Mutations in a nanobody directed at a DUF2283 domain protein

The target is a DUF2283 domain-containing protein from Chthonomonadetes, or possibly one domain of it: MPSFELRYDEDNDVLEVTFASPDERLARSFALNDHIFLYADPSFNILAGMAFYNYSSLLLVSETELTELAGLSEAQRQACLNLLLDRPASLFFDLTDPDQLIARVIAPDLEPLVLSSYP

The starting nanobody, numbered sequentially along its chain: QVQLQESGGGLVQAGGSLRLSCAASGSISGIIYMGWYRQAPGKEREFVAAIIKGGVTAYADSVKGRFTISRDNAKNTVYLQMNSLKPEDTAVYYCAVLQFSGGFYYYWGQGTQVTVSS

All structures and binding effects here are inferred by computation rather than observed.

Problem: The starting nanobody is our baseline. What happens with p.Ile32Leu in CDR1 and p.Ile52Met in CDR2?

Solution: The variant is inferior by the score and is dropped. Neither it nor the starting nanobody has a reliably modelled position on the target, so contacts cannot explain the difference.

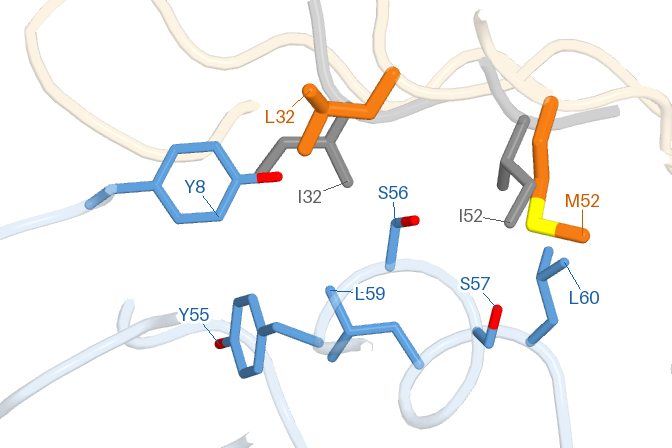
Nanobody mutations p.Ile32Leu and p.Ile52Met, with old side chains gray, new ones orange, and target residues including Tyr8, Ser56 and Leu60 blue. Dashes in these pictures mark polar contacts in a single prediction; a bond that most other predictions lack is treated as absent in the text.

Problem: How does p.Tyr105Pro, in CDR3, compare with the baseline?

Solution: It underperforms in silico, and Tyr105 stays. Proline restricts the backbone and removes a hydrogen-bond donor, but with the binding mode still uncertain, we cannot say whether either matters.

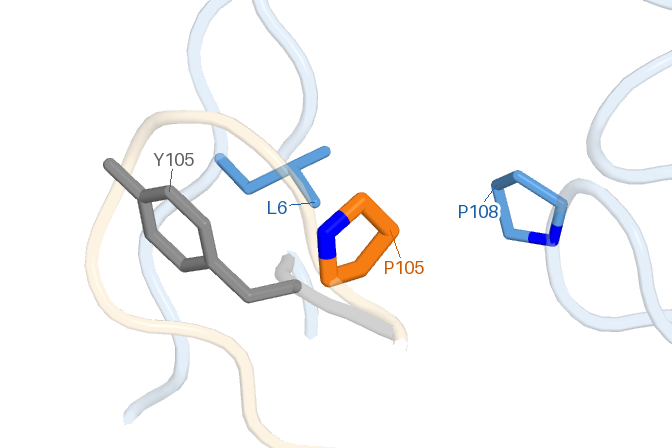
Mutation p.Tyr105Pro with target Leu6 and Pro108, the old nanobody overlaid on the new pose.

Problem: What if CDR3 receives both p.Phe100Trp and p.Phe104Asn?

Solution: The predicted effect is negative, and both phenylalanines remain. One ring grows while the other gives way to a small polar amide, and there is still no dependable complex in which to judge them.

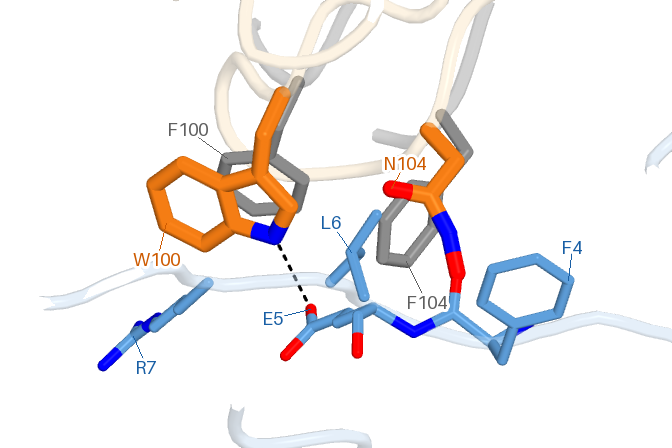
Mutations p.Phe100Trp and p.Phe104Asn with target Phe4 through Arg7, the old nanobody overlaid on the new pose.

Problem: How does the nanobody respond to p.Ile32Met with p.Phe104Tyr?

Solution: The calculation disfavors the pair, so the baseline holds. A more flexible chain in CDR1 and an added hydroxyl in CDR3 leave the placement unresolved, offering no structural explanation.

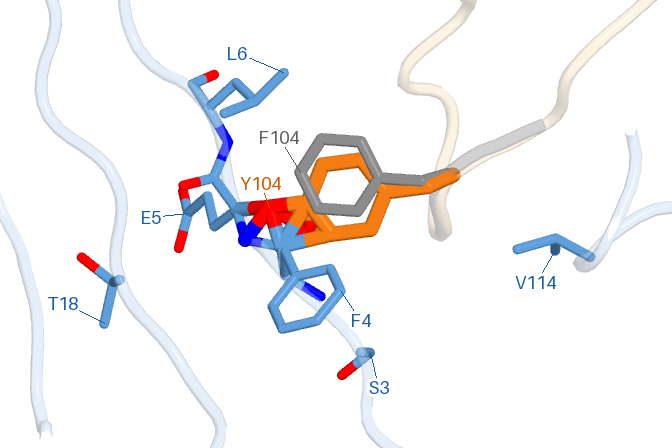
Mutation p.Phe104Tyr with target residues including Phe4, Leu6 and Val114, the old nanobody overlaid on the new pose.

Problem: What does p.Gly30Ser do in CDR1?

Solution: The predicted effect is neutral, and Gly30 is retained. Since neither version docks convincingly, this says little about what an interface would tolerate here.

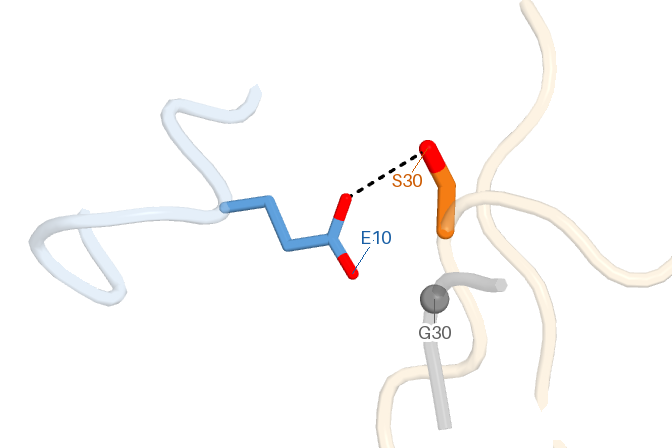
Mutation p.Gly30Ser with target Glu10.

Problem: What follows from p.Ile52Thr in CDR2 together with p.Tyr106Leu in CDR3?

Solution: This variant is far superior by the score and becomes the baseline. A credible complex now appears. Nanobody Thr52 rests against Ser56 and Leu60 in a target helix, while Leu106 grazes target loop residues Leu110 and Leu113. Threonine offers both a hydroxyl and a methyl group, plausibly suiting a surface where serine adjoins leucine. Both new side chains are smaller and may let the proteins approach more closely, but we cannot divide the credit.

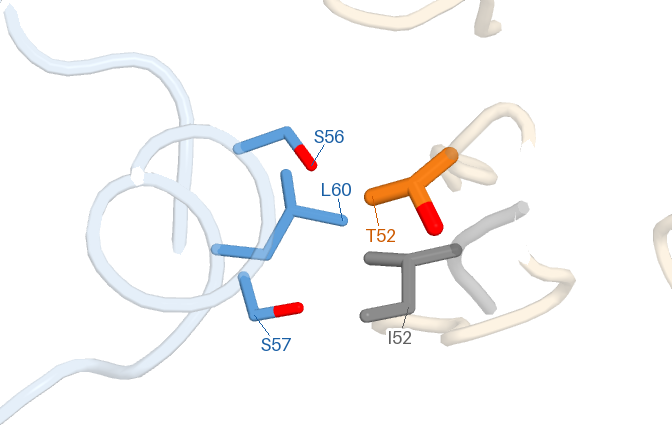
Mutation p.Ile52Thr with target Ser56, Ser57 and Leu60.

Problem: On this baseline, what comes of p.Gly30Lys with p.Thr52Tyr?

Solution: The pair is expected to reduce affinity sharply and is set aside. In the baseline, the nanobody's Gly30 backbone hydrogen-bonds to target Glu10, and Thr52 sits against the helix. After mutation, no reliable arrangement remains. Lysine might seem a natural partner for glutamate, but it could disturb the loop's backbone, or tyrosine could be too bulky for the helix face.

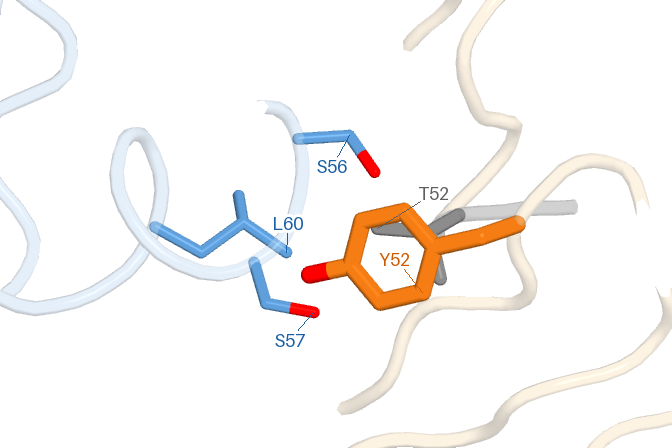
Mutation p.Thr52Tyr with target Ser56, Ser57 and Leu60.

Problem: Suppose we combine the reversion p.Thr52Ile with p.Phe104Tyr. What is the result?

Solution: The calculation strongly disfavors it, and the baseline stands. The well-defined complex is lost, and with it Thr52's helix contacts and the fit of nanobody Phe104 among target Leu6, Leu15, Tyr55, Ala107 and Pro108. That largely nonpolar pocket may offer a tyrosine hydroxyl no partner. However, Ile52 also belongs to all the early, poorly placed designs, so either mutation could be responsible.

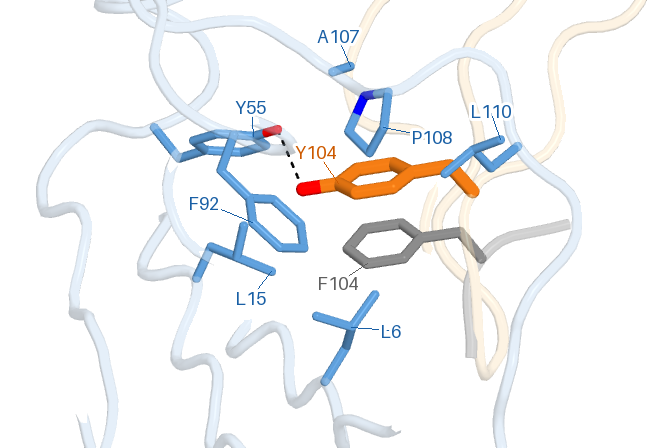
Mutation p.Phe104Tyr with target residues including Leu6, Leu15, Tyr55 and Pro108.

Problem: How does p.Ile32Leu fare when paired with p.Tyr105Asn?

Solution: The variant outperforms the baseline in silico, and both mutations are carried forward. Nanobody Ile32 lies against target Tyr8, in a strand, and Ser56, in the helix. Leu32 keeps both and adds Tyr55, perhaps because branching farther from the backbone gives it a better reach. Position 105 has no persistent contact before or after, though an indirect contribution remains possible. Leu32 also featured in the disfavored first variant, so its companions evidently matter.

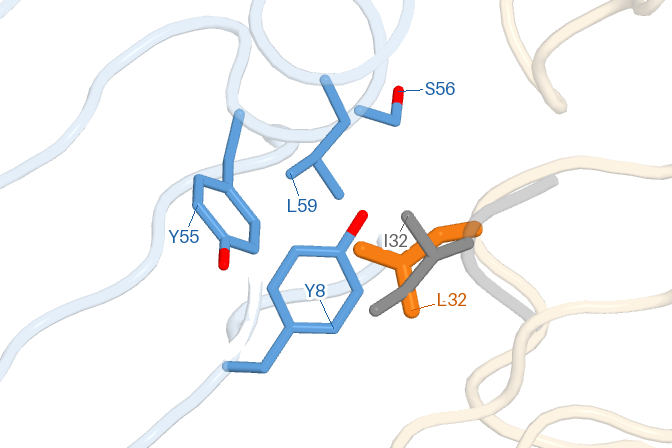
Mutation p.Ile32Leu with target Tyr8, Tyr55, Ser56 and Leu59.

Problem: What about p.Leu32Phe with p.Val56Glu, the latter in CDR2?

Solution: The predicted effect is strongly negative, and neither is adopted. Leu32's contacts with target Tyr8, Tyr55 and Ser56, and nanobody Val56's light touch on target Ser57 and Leu60, give way to an uncertain placement. A rigid ring may not fit where leucine does, or a charge may be unwelcome beside Leu60.

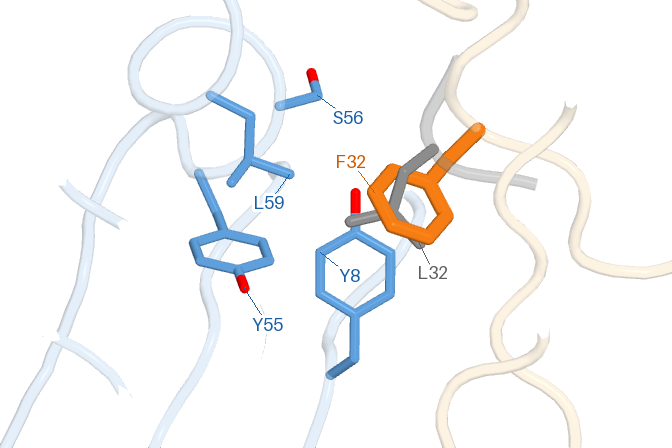
Mutation p.Leu32Phe with target Tyr8, Tyr55, Ser56 and Leu59.

Problem: What do the neighboring CDR2 mutations p.Thr52Glu and p.Lys53Arg do?

Solution: Together they are far inferior by the score, so the baseline is unchanged. Nanobody Glu52 keeps threonine's contacts, adds target Ser57 and hydrogen-bonds to target Ser56, but it also brings a negative charge near target Asp13. Arg53 preserves lysine's salt bridge to target Glu10 and additionally meets Asp13 and Ser56. The nanobody shifts on the target. Repulsion between the acids is a plausible cause, and the extra contacts do not rescue the variant.

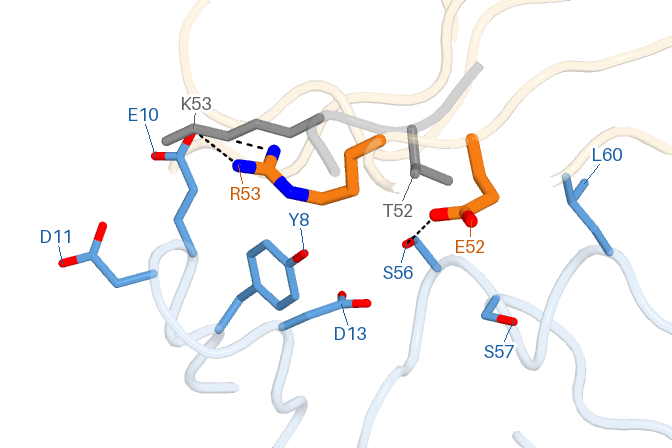
Mutations p.Thr52Glu and p.Lys53Arg with target residues including Glu10, Asp13, Ser56 and Leu60.

Problem: Does p.Ile28Thr, in CDR1, matter?

Solution: The calculation is essentially indifferent, and Ile28 stays. Neither side chain makes lasting contact with the target, which probably explains why the added polarity has so little effect.

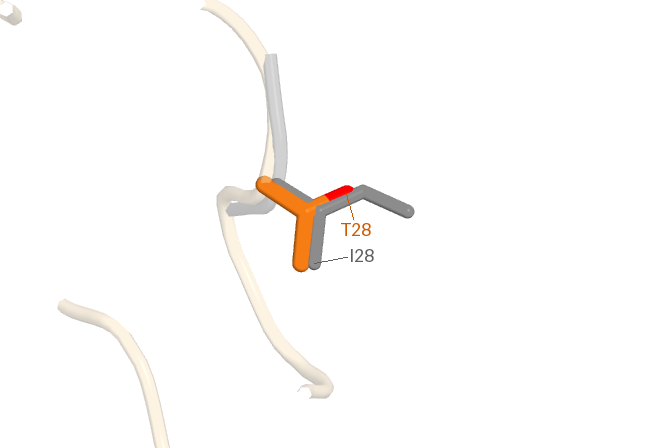
Mutation p.Ile28Thr, with no target residue near enough to draw.

Problem: What is the effect of p.Ala50Met in CDR2?

Solution: It is expected to reduce affinity greatly, and Ala50 is kept. Both side chains touch target Leu60, so the longer one gains no new partner. The contacts alone do not explain the loss. A reasonable inference is that alanine's methyl group already fills the space and methionine crowds it.

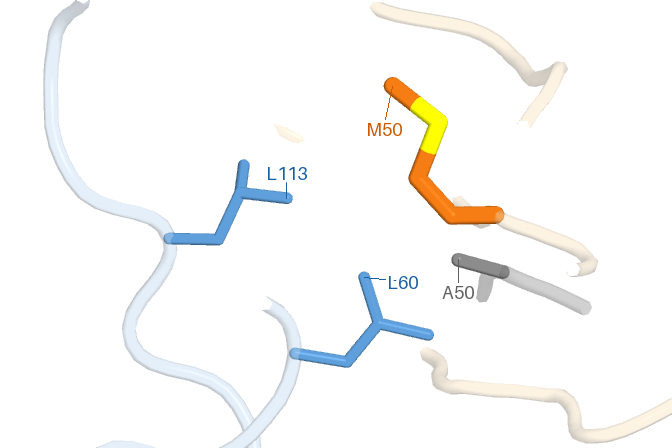
Mutation p.Ala50Met with target Leu60 and Leu113.

Problem: How does p.Lys53Arg behave alongside p.Phe104Ile?

Solution: The variant is about level with the baseline in silico and does not replace it. Arg53 maintains the salt bridge to target Glu10. Ile104 retains target Leu6, Leu15 and Tyr55 but loses phenylalanine's reach to Ala107, Pro108 and Leu110. The pocket therefore seems to accept a smaller hydrophobe, unless the two mutations offset each other. Arginine's showing here also points toward Glu52 as the likelier trouble in the earlier pair.

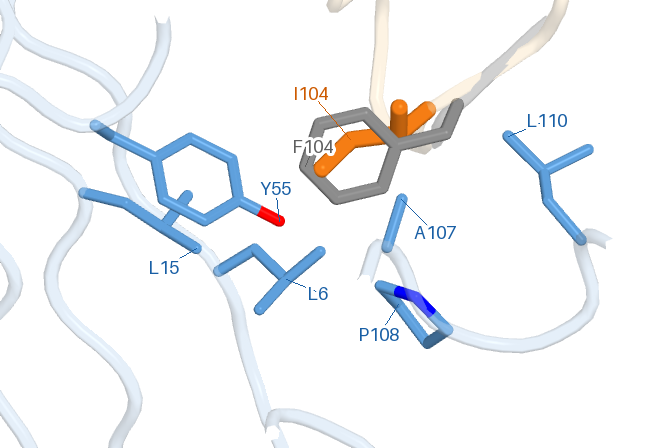
Mutation p.Phe104Ile with target residues including Leu6, Leu15, Tyr55 and Pro108.

Problem: What happens to CDR2 with p.Thr52Gln and p.Val56Thr?

Solution: The variant underperforms badly in silico and is discarded. Nanobody Gln52 still touches target Leu60 but trades packing against target Ser56 for a hydrogen bond to Ser57. Nanobody Thr56, like valine, only brushes Ser57 and Leu60. Meanwhile, nanobody Ala50 loses its contact with Leu60. The longer glutamine may loosen the fit around that leucine, although a contribution from Thr56 cannot be excluded.

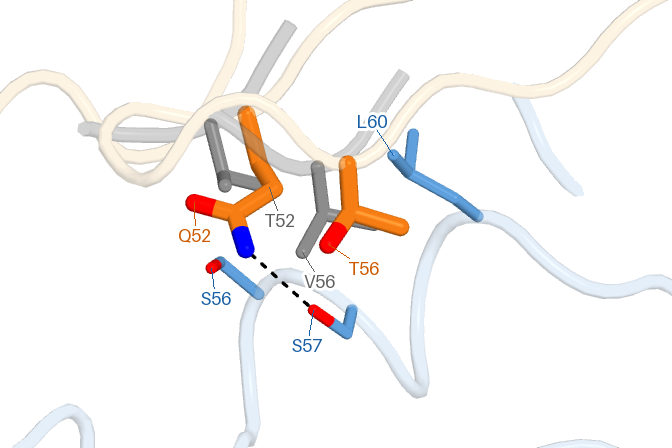
Mutations p.Thr52Gln and p.Val56Thr with target Ser56, Ser57 and Leu60.

Problem: What does p.Tyr33Val do in CDR1?

Solution: It is favored by the calculation and becomes the baseline. Nanobody Tyr33 contacts target Leu60 and Leu113; Val33 keeps both and adds target Ser56. This mutation comes alone, so the credit belongs to it. A compact hydrophobe probably fits between the leucines more comfortably than a large ring, letting CDR1 settle against the helix.

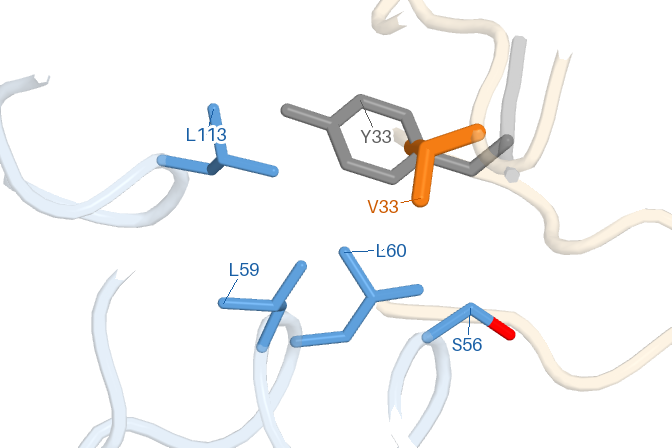
Mutation p.Tyr33Val with target Ser56, Leu59, Leu60 and Leu113.

The best design overall carries p.Ile32Leu, p.Tyr33Val, p.Ile52Thr, p.Tyr105Asn and p.Tyr106Leu. It is far superior to the start by the score, with a confidently predicted interface: QVQLQESGGGLVQAGGSLRLSCAASGSISGILVMGWYRQAPGKEREFVAAITKGGVTAYADSVKGRFTISRDNAKNTVYLQMNSLKPEDTAVYYCAVLQFSGGFNLYWGQGTQVTVSS

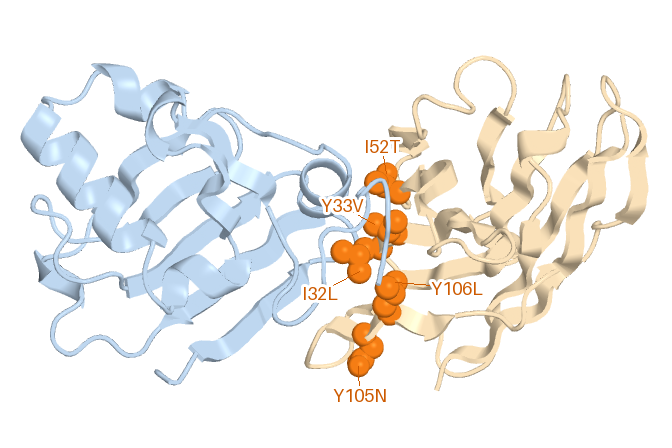
The final complex, with the target pale blue, the nanobody pale orange and side chains that differ from the start as orange spheres.

What, then, does this target want? The predictions favor compact side chains against its helix. Nanobody Val33, Ala50, Thr52 and Ala58 surround target Leu60, while Leu32 lies against target Tyr8, Tyr55 and Ser56. Near the target's strands, the modelled interface uses hydrophobes: nanobody Phe100 on Leu6 and Tyr8, and Phe104, or perhaps isoleucine, in the pocket lined by Leu6, Leu15 and Tyr55. Target Glu10 takes a backbone hydrogen bond from Gly30 and a salt bridge from a positive residue at nanobody position 53.

The target's C-terminal stretch meets nanobody Leu106 at Leu110, Leu113 and Tyr118. It also engages framework residues left unvaried here. Nanobody Tyr37 hydrogen-bonds to the target's Leu113 backbone and joins Trp108 against Tyr118, Glu44 hydrogen-bonds to target Ser117, and Phe47 covers target Val114.

The predictions argue against extra bulk at nanobody positions 33 and 50. With less certainty, because the mutations come in pairs, they also discourage anything larger than threonine at 52, especially an acid near target Asp13, a ring at 32, and polar groups at 56 or 104. They favor a close fit over simply adding contacts or hydrogen bonds.